# Designing a minibinder against RecX

The target was the regulatory protein RecX from a Dehalococcoidia bacterium.

Target sequence: MTQDDKAIQKALGRALNLISYRQRTESELRRRLSEKAAPDVVDVAVEQLKERGLIDDAKYAREWSDSRSRRSPRSSRMIVRELVNKGVSPHLAELSVEELDDDDTAHDAASRFAMRLADADYEQFHRRLWGHLQRRGYGAGVSRRVISRLWQQRQKDLTQ

Starting binder: DDDDDLDFLLLFASAIIKSGRLNRSMINAFKKYLSDDEELVKKVIKKVKKSGNSKAAKEIIELLEEILKEIKKKKKKK

Folding the sequences together gives this model.
């Protein structure tokens, strides 16, 4: 076993240890491995991990986007920004959200939150939902449409 | 399929045993990478059993044995 082979195995072991705690982007692993390994060793280790599916930024982005659109909705714009901050390429981040509809995900987020606002008047209802949607990255147009629709539905339900 | 693959898989198993954690991404990679190499799976099982019987080691062995079952099922359908 050469010195290069020993260095590559050490880098692989470290990367696998990091991955065992949670999935990582290529960028994060390159940064962490570069703390102790030379650039050419990091390149070989990263390529071996990619070949074996242990680094897969496209999968990372899809799983992140799925989580953010289903369980804890965020706007497409915020999801892309979060993914880029995690080290995913802008291209892969944009692909992960291309089939999302912000009006639909905002409606889901607002509907769940509105359950807490059963006794709110319109001003409190609007203010609370607006803040909730803003923190999740939704634009004013989307937010206004969704809040208005939910309020109208609540008034209809109360008169029936 | 060769000594480099065995060495990689043993590093993989060692990392899981050291951390005590086996996440879904690693499980999926194991399944994909080993899905059709019965002899490699058997070699890794043997080596992990020699390393001890920690909770993580037992979980790896269970995963590998399930992969082995799936390989044997595919062979019966041929």
């Amino acid at each position: 076993m050469t010195q290069d082979d020993k260095a590559i195995q050490k880098a692989l072991g470290r990367a696998l240890n990091l991955i065992s705690y949670r999935q990582r982007t290529e960028s994060e692993l390159r940064r962490r491995l570069s703390e102790k390994a030379a650039p050419d060793v990091v390149d070989v280790a990263v390529e071996q991990l990619k070949e074996r599916g242990l680094i897969d930024d496209a999968k990372y982005a899809r799983e992140w986007s799925d989580s953010r659109s289903r369980r804890s909705p965020r706007s497409s714009r915020m999801i892309v920004r979060e993914l880029v901050n995690k080290g995913v390429s802008p291209h892969l981040a944009e692909l992960s959200v291309e089939e999302l509809d912000d009006d639909d995900t905002a409606h889901d987020a607002a509907s769940r939150f509105a359950m807490r606002l059963a006794d709110a008047d319109y001003e409190q209802f609007h203010r609370r939902l607006w803040g909730h949607l803003q923190r999740r990255g939704y634009g004013a147009g989307v937010s206004r449409r969704v809040i208005s629709r939910l309020w109208q539905q609540r008034q209809k339900d109360l008169t029936q | 399929d060769d000594d480099d693959d065995l060495d990689f898989l043993l590093l993989f198993a060692s990392a899981i045993i050291k951390s005590g954690r086996l996440n879904r991404s690693m499980i999926n990679a194991f399944k994909k990478y080993l899905s059709d190499d019965e002899e490699l799976v058997k070699k890794v099982i043997k080596k992990v059993k020699k390393s001890g019987n920690s909770k993580a080691a037992k979980e790896i062995i269970e995963l590998l044995e399930e992969i082995l079952k799936e390989i044997k099922k595919k062979k019966k359908k041929k």

Every structure and outcome here was predicted by computer, and none was tested at the bench.

## The first helix and the loop

We began with L11→I in the binder's first helix, where leucine rested against the target's Q9 and L12. Following this substitution, the complex was predicted to be more stable. Isoleucine kept both partners, while the binder's R21 picked up target S20 and its M26 reached target L16. Branching closer to the backbone may have let the whole binder settle more snugly. This candidate became the parent, the design on which further substitutions were made.

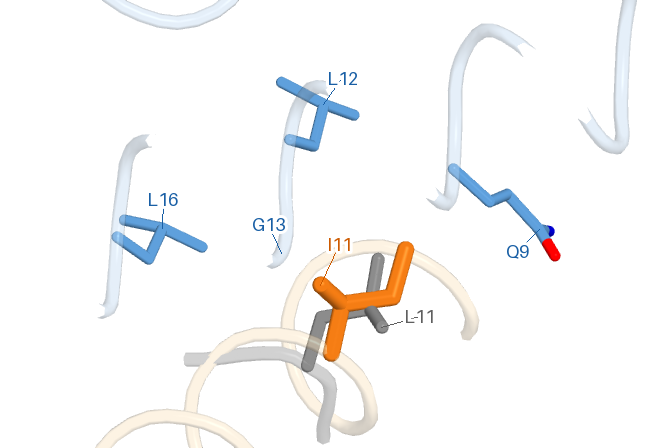
L11→I beside target Q9, L12, G13 and L16, with the old side chain in gray, the new one in orange and the target's residues in blue. Each close-up shows one of several predicted models, with close polar atoms joined by dashes; only those that persist from model to model count as bonds in the text.

Next came R21→N, in the binder's loop, where arginine lay against target S20 and Y21. Carrying it, the binder formed a modelled interaction that roughly matched the parent's. Asparagine touched the same residues, although binder N23 lost its hydrogen bond to the backbone of S20. Apparently this spot needed neither arginine's length nor its charge. The parent stayed.

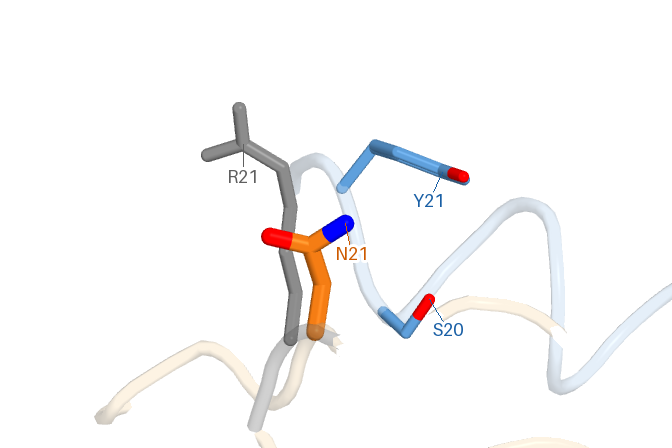
R21→N with target S20 and Y21.

We then had a pair, F8→L and R21→H. The binder's F8 nestled among target L12, L16, L49, R52 and L54, while R21 touched S20 and Y21. Given these substitutions, predicted binding dropped sharply, and the binder could no longer be placed reliably. Leucine may have underfilled the space that the ring had occupied, but histidine could have shared the blame.

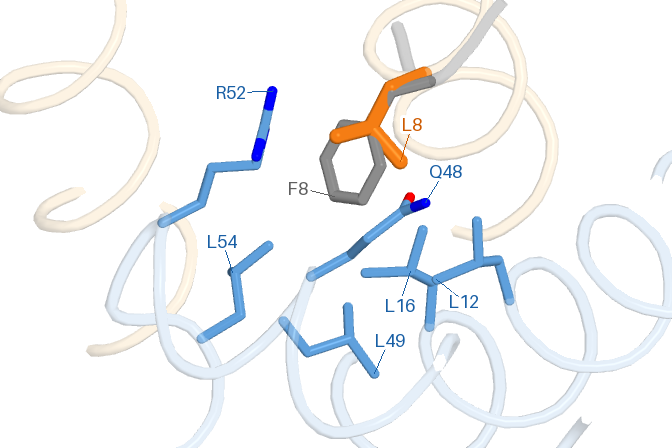
F8→L among target L12, L16, Q48, L49, R52 and L54.

R21→K and N23→R both fell in the loop. Besides R21's contacts with target S20 and Y21, this stretch had N23 hydrogen bonding to the backbone of target I19 and S20. The model suggested that the pair left affinity lower than before. Lysine touched only Y21, and the new arginine lay against S20 and R22, bonding instead to the backbone of Y21. Binder M26 also let go of target L16. Perhaps the longer residue at 23 shifted the loop and brought like charges together, though neither substitution was tested alone.

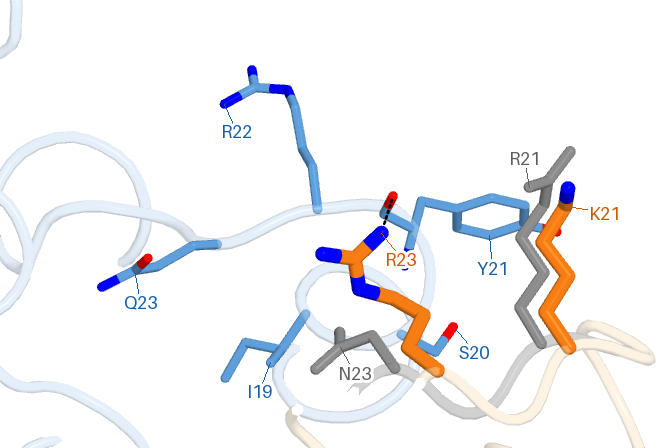
N23→R and R21→K near target I19, S20, Y21, R22 and Q23.

Back on the first helix, S19→G removed a side chain that hydrogen bonded to target S20 and leaned on Y21. This variant lost a great deal of predicted affinity, and no dependable arrangement of the complex emerged. Glycine has no hydroxyl to offer, and its flexibility may also have loosened the end of the helix.

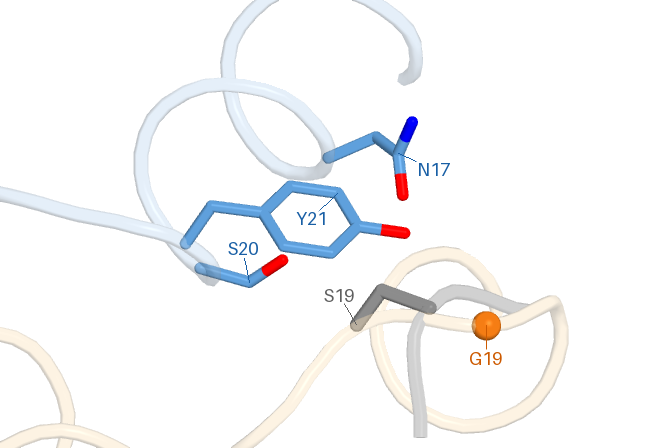
S19→G next to target N17, S20 and Y21.

S19→I replaced that same serine, the partner of target S20 and Y21, with a larger, hydrophobic residue. The modelled complex was far less stable, again with the binder's position uncertain. Since removing the side chain and enlarging it had both gone badly, the likely requirement was a small residue that could make the hydrogen bond.

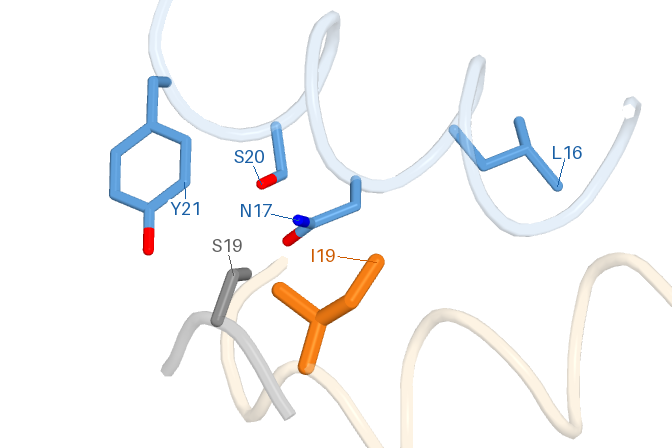
S19→I next to target L16, N17, S20 and Y21.

The next candidate combined D7→T with R21→N. The binder's D7, in the first helix, had no consistent contact with the target, while R21 still lay on S20 and Y21. With both substitutions, the predicted interaction was stronger than the parent's. Threonine reached target Q9, and asparagine kept the loop's contacts. R21→N alone had made little difference, so the gain probably came from threonine, whose methyl group could extend the contact surface, or from the two acting together. Both were carried forward.

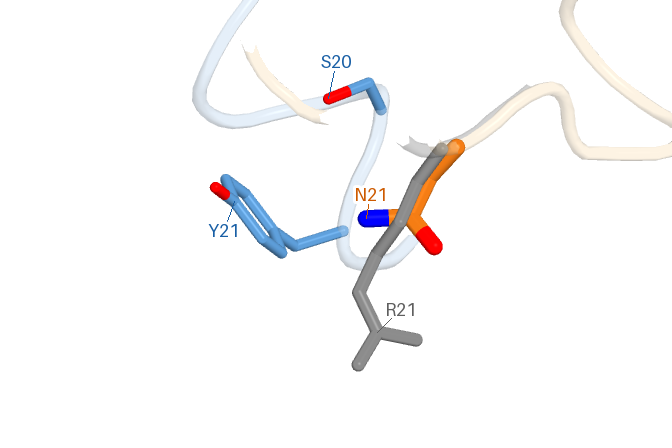
R21→N against target S20 and Y21.

On this new parent, T7→D and I11→F changed the binder residues covering target Q9 and, in the case of I11, L12. Computed binding fell steeply, leaving no trustworthy placement. Aspartate at 7 had been compatible with a bound complex before, so suspicion fell mainly on phenylalanine, whose ring may have been too bulky to lie against the target's helix.

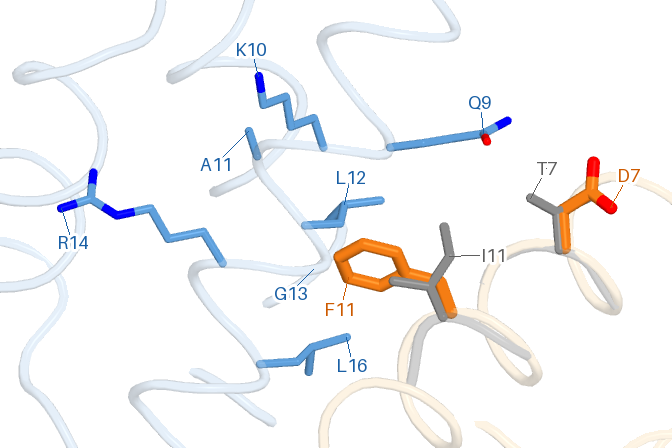
I11→F and T7→D, laid onto the earlier design's pose, with target Q9, K10, A11, L12, G13, R14 and L16.

## The second helix and the loop leading into it

Y33→T took us to the binder's second helix, where tyrosine both lay against target R52 and hydrogen bonded to it. The model left affinity about where it was. Threonine kept the hydrogen bond, and neighboring K32 moved onto R52 and bonded to the backbone of target E51. Meanwhile, binder M26 lost touch with target L16 and I19. The gains and losses may have cancelled, and the parent was retained.

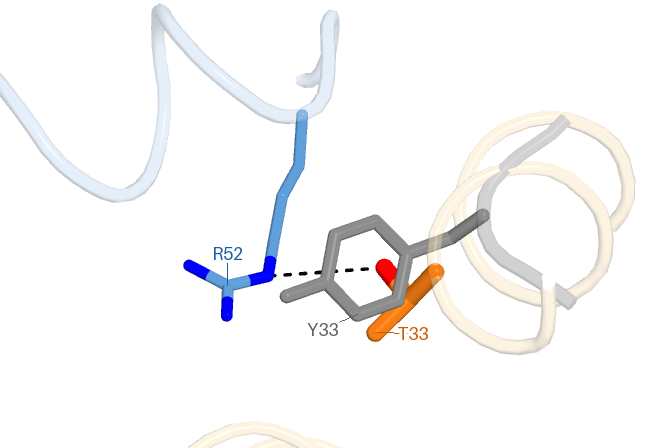
Y33→T facing target R52.

Then came N23→E with S25→L. The binder's N23 held the backbone of target I19 and S20, whereas S25, in the second helix, only grazed G53, L54 and K59. This candidate was predicted to lose much of its affinity. Leucine did settle on L54, and glutamate lay against S20 and R22, but the backbone hydrogen bonds vanished, as did binder N21's contact with S20. Glutamate cannot donate a hydrogen bond as asparagine does, which offered a plausible explanation, although leucine's part remained unknown.

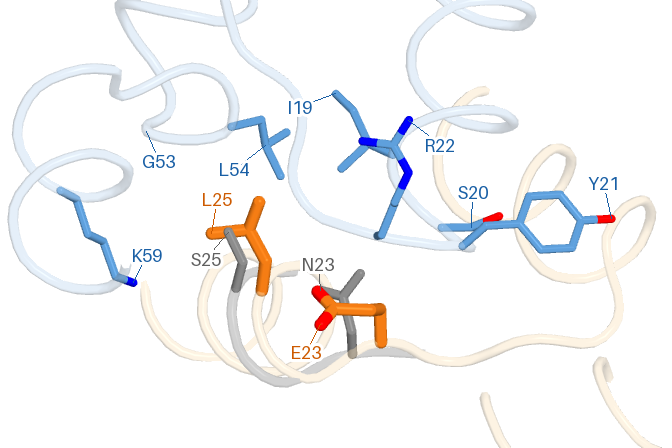
N23→E and S25→L with target I19, S20, Y21, R22, G53, L54 and K59.

N21→E changed only the loop residue resting on target S20 and Y21. Afterward, the computed complex was much less stable. Glutamate touched those same residues, so the contacts did not explain the loss. Arginine and asparagine had both been accepted here, which hinted that a negative charge was unwelcome.

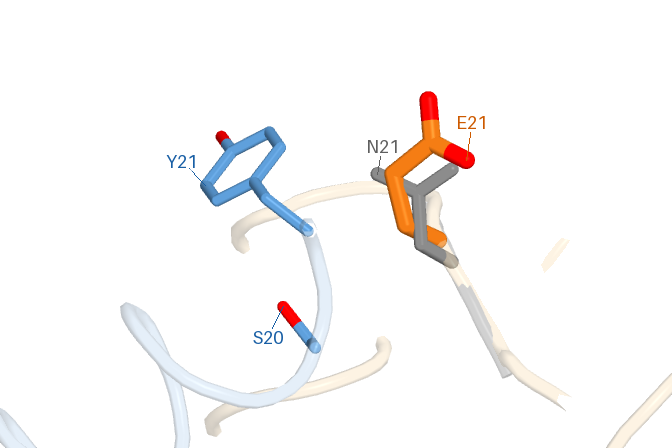
N21→E beside target S20 and Y21.

N23→W arrived together with M26→Q. Asparagine supplied the loop's bonds to the target backbone, and methionine, in the second helix, covered target L16, I19 and S20. The predicted interaction was far weaker than the parent's, with no convincing bound arrangement. Either substitution could have done it: tryptophan put a bulky ring in place of a compact amide, and glutamine brought a polar group to a largely hydrophobic patch.

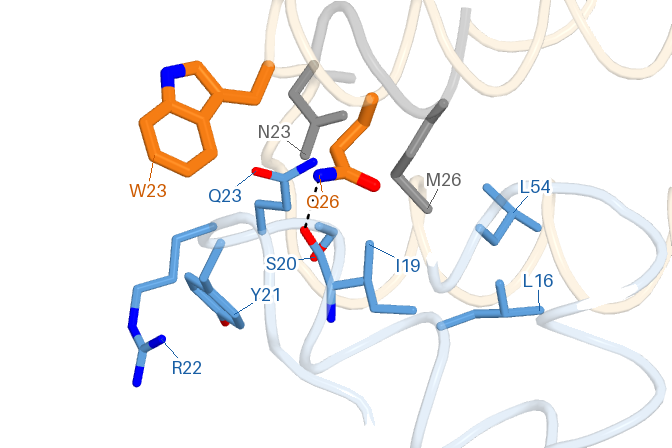
M26→Q and N23→W near target L16, I19, S20, Y21, R22, Q23 and L54.

## Around the target's leucines and R52

F8→M was a lone substitution of the binder's ring that sat among target L12, L16, L49, R52 and L54. Predicted binding dropped heavily, and the model could not settle on where the binder belonged. Methionine is hydrophobic too, so that property alone seemed insufficient. As the earlier leucine candidate had hinted, the site probably wanted a broad, rigid ring.

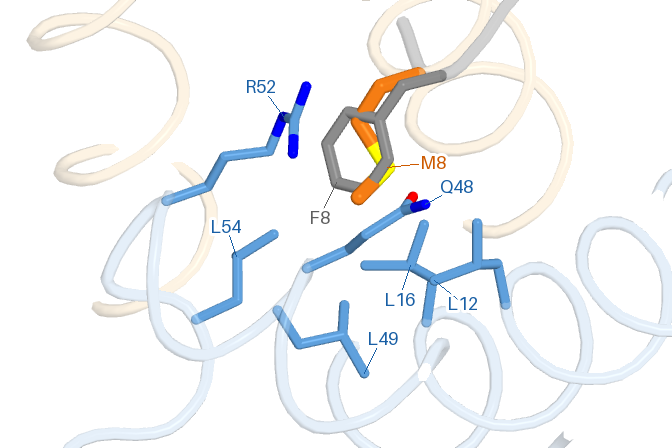
F8→M among target L12, L16, Q48, L49, R52 and L54.

I11→D and Y33→E put an acid on each helix, replacing the isoleucine on target Q9 and L12 and the tyrosine on target R52. The model put affinity far below the parent's and gave no reliable placement. Pressing aspartate against a leucine would be costly, since the charge must shed water with nothing to compensate. That made position 11 the likelier cause, but this candidate could not separate the two.

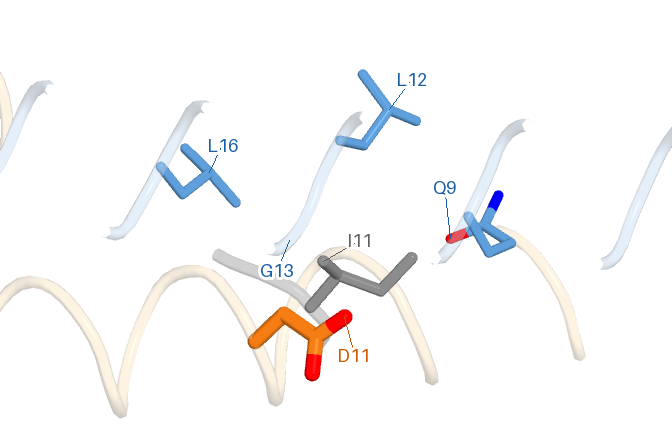
I11→D by target Q9, L12, G13 and L16.

F12→Y added a hydroxyl to the first-helix ring that lay on target L16 and L54. The variant suffered a large loss of predicted affinity. Tyrosine still touched both leucines, but binder N21 came away from target S20 and binder M26 from target L16. The extra polar bulk may have fitted poorly and nudged the neighboring contacts apart.

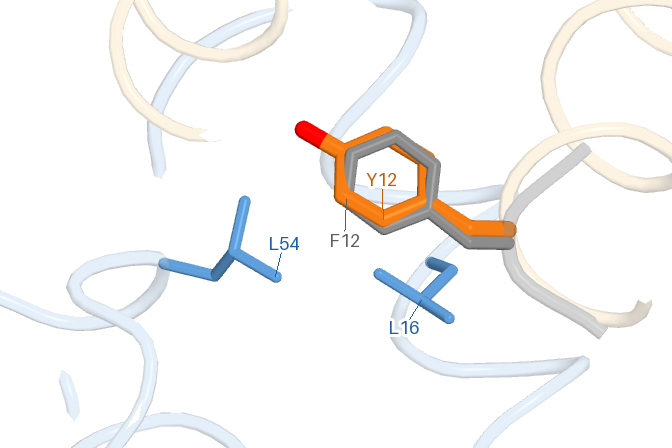
F12→Y against target L16 and L54.

F8→Y was paired with K18→R, both in the first helix. F8 filled its site among the target's leucines and R52, while K18 merely brushed target N17. The complex was predicted to be far less stable, and its geometry became uncertain. A hydroxyl forced among leucines seemed the more probable culprit than a conservative exchange at the rim, though K18→R was not tested separately.

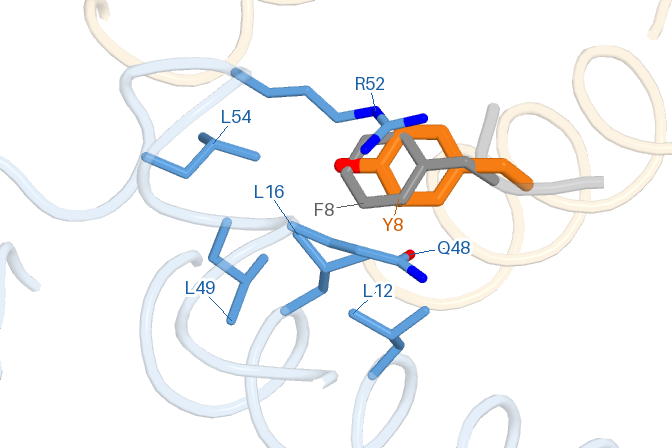
F8→Y among target L12, L16, Q48, L49, R52 and L54.

Another candidate joined F12→L with Y33→E. The binder's F12 touched target L16 and L54, and its Y33 lay along R52 and hydrogen bonded to it. Carrying both, the binder formed a stronger predicted interaction than the parent. Leucine kept L16 but gave up L54. Glutamate stayed against R52 and made a salt bridge with it, while binder K32 gained a hydrogen bond to the backbone of target E51.

Charge pairing may have helped, as may a smaller hydrophobic residue at 12, but neither could claim the credit alone. Glutamate's acceptance here also strengthened the case against the earlier I11→D. Both substitutions were kept.

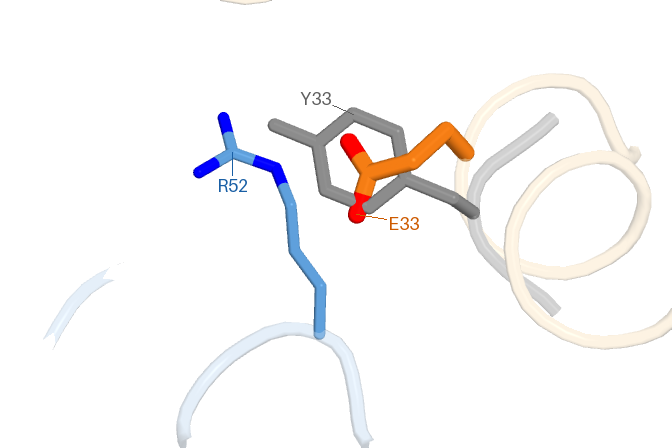
Y33→E facing target R52.

## The whole interface

That last candidate was the best overall. It carried D7→T, L11→I, F12→L, R21→N and Y33→E, and was predicted to bind far better than the starting design, with a confidently modelled interface.

Final binder: DDDDDLTFLLILASAIIKSGNLNRSMINAFKKELSDDEELVKKVIKKVKKSGNSKAAKEIIELLEEILKEIKKKKKKK

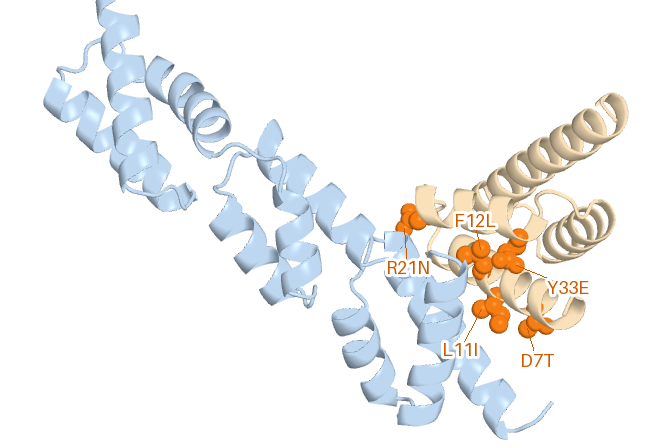
The whole final complex, with the target in pale blue, the binder in pale orange and the side chains that differ from the start as orange spheres.

So what did this target want? The predictions favored a closely fitted hydrophobic center. Binder F8 sat among target L12, L16, L49, R52 and L54, and every candidate that replaced it fared far worse. Around it, they favored medium-sized aliphatic residues, with I11 on target Q9 and L12, and binder L12 on target L16. Binder A15, M26 and A29 completed that surface, and T7 extended it at Q9.

At the edges, the predictions favored specific polar partners: a small hydroxyl at binder position 19 for target S20, and asparagine at 23 for the backbone of target I19. Position 21 accepted asparagine or arginine. At the other end, target R52 formed salt bridges with binder D5 and E33, with K32 holding the backbone of target E51, although position 33 also tolerated tyrosine and threonine.

The clearest things to avoid, by these predictions, were methionine at 8, tyrosine at 12, glycine or isoleucine at 19, and glutamate at 21. On the less certain evidence of paired substitutions, they also argued against leucine or tyrosine at 8, a ring or an acid at 11, a polar residue at 26, and anything long or bulky at 23.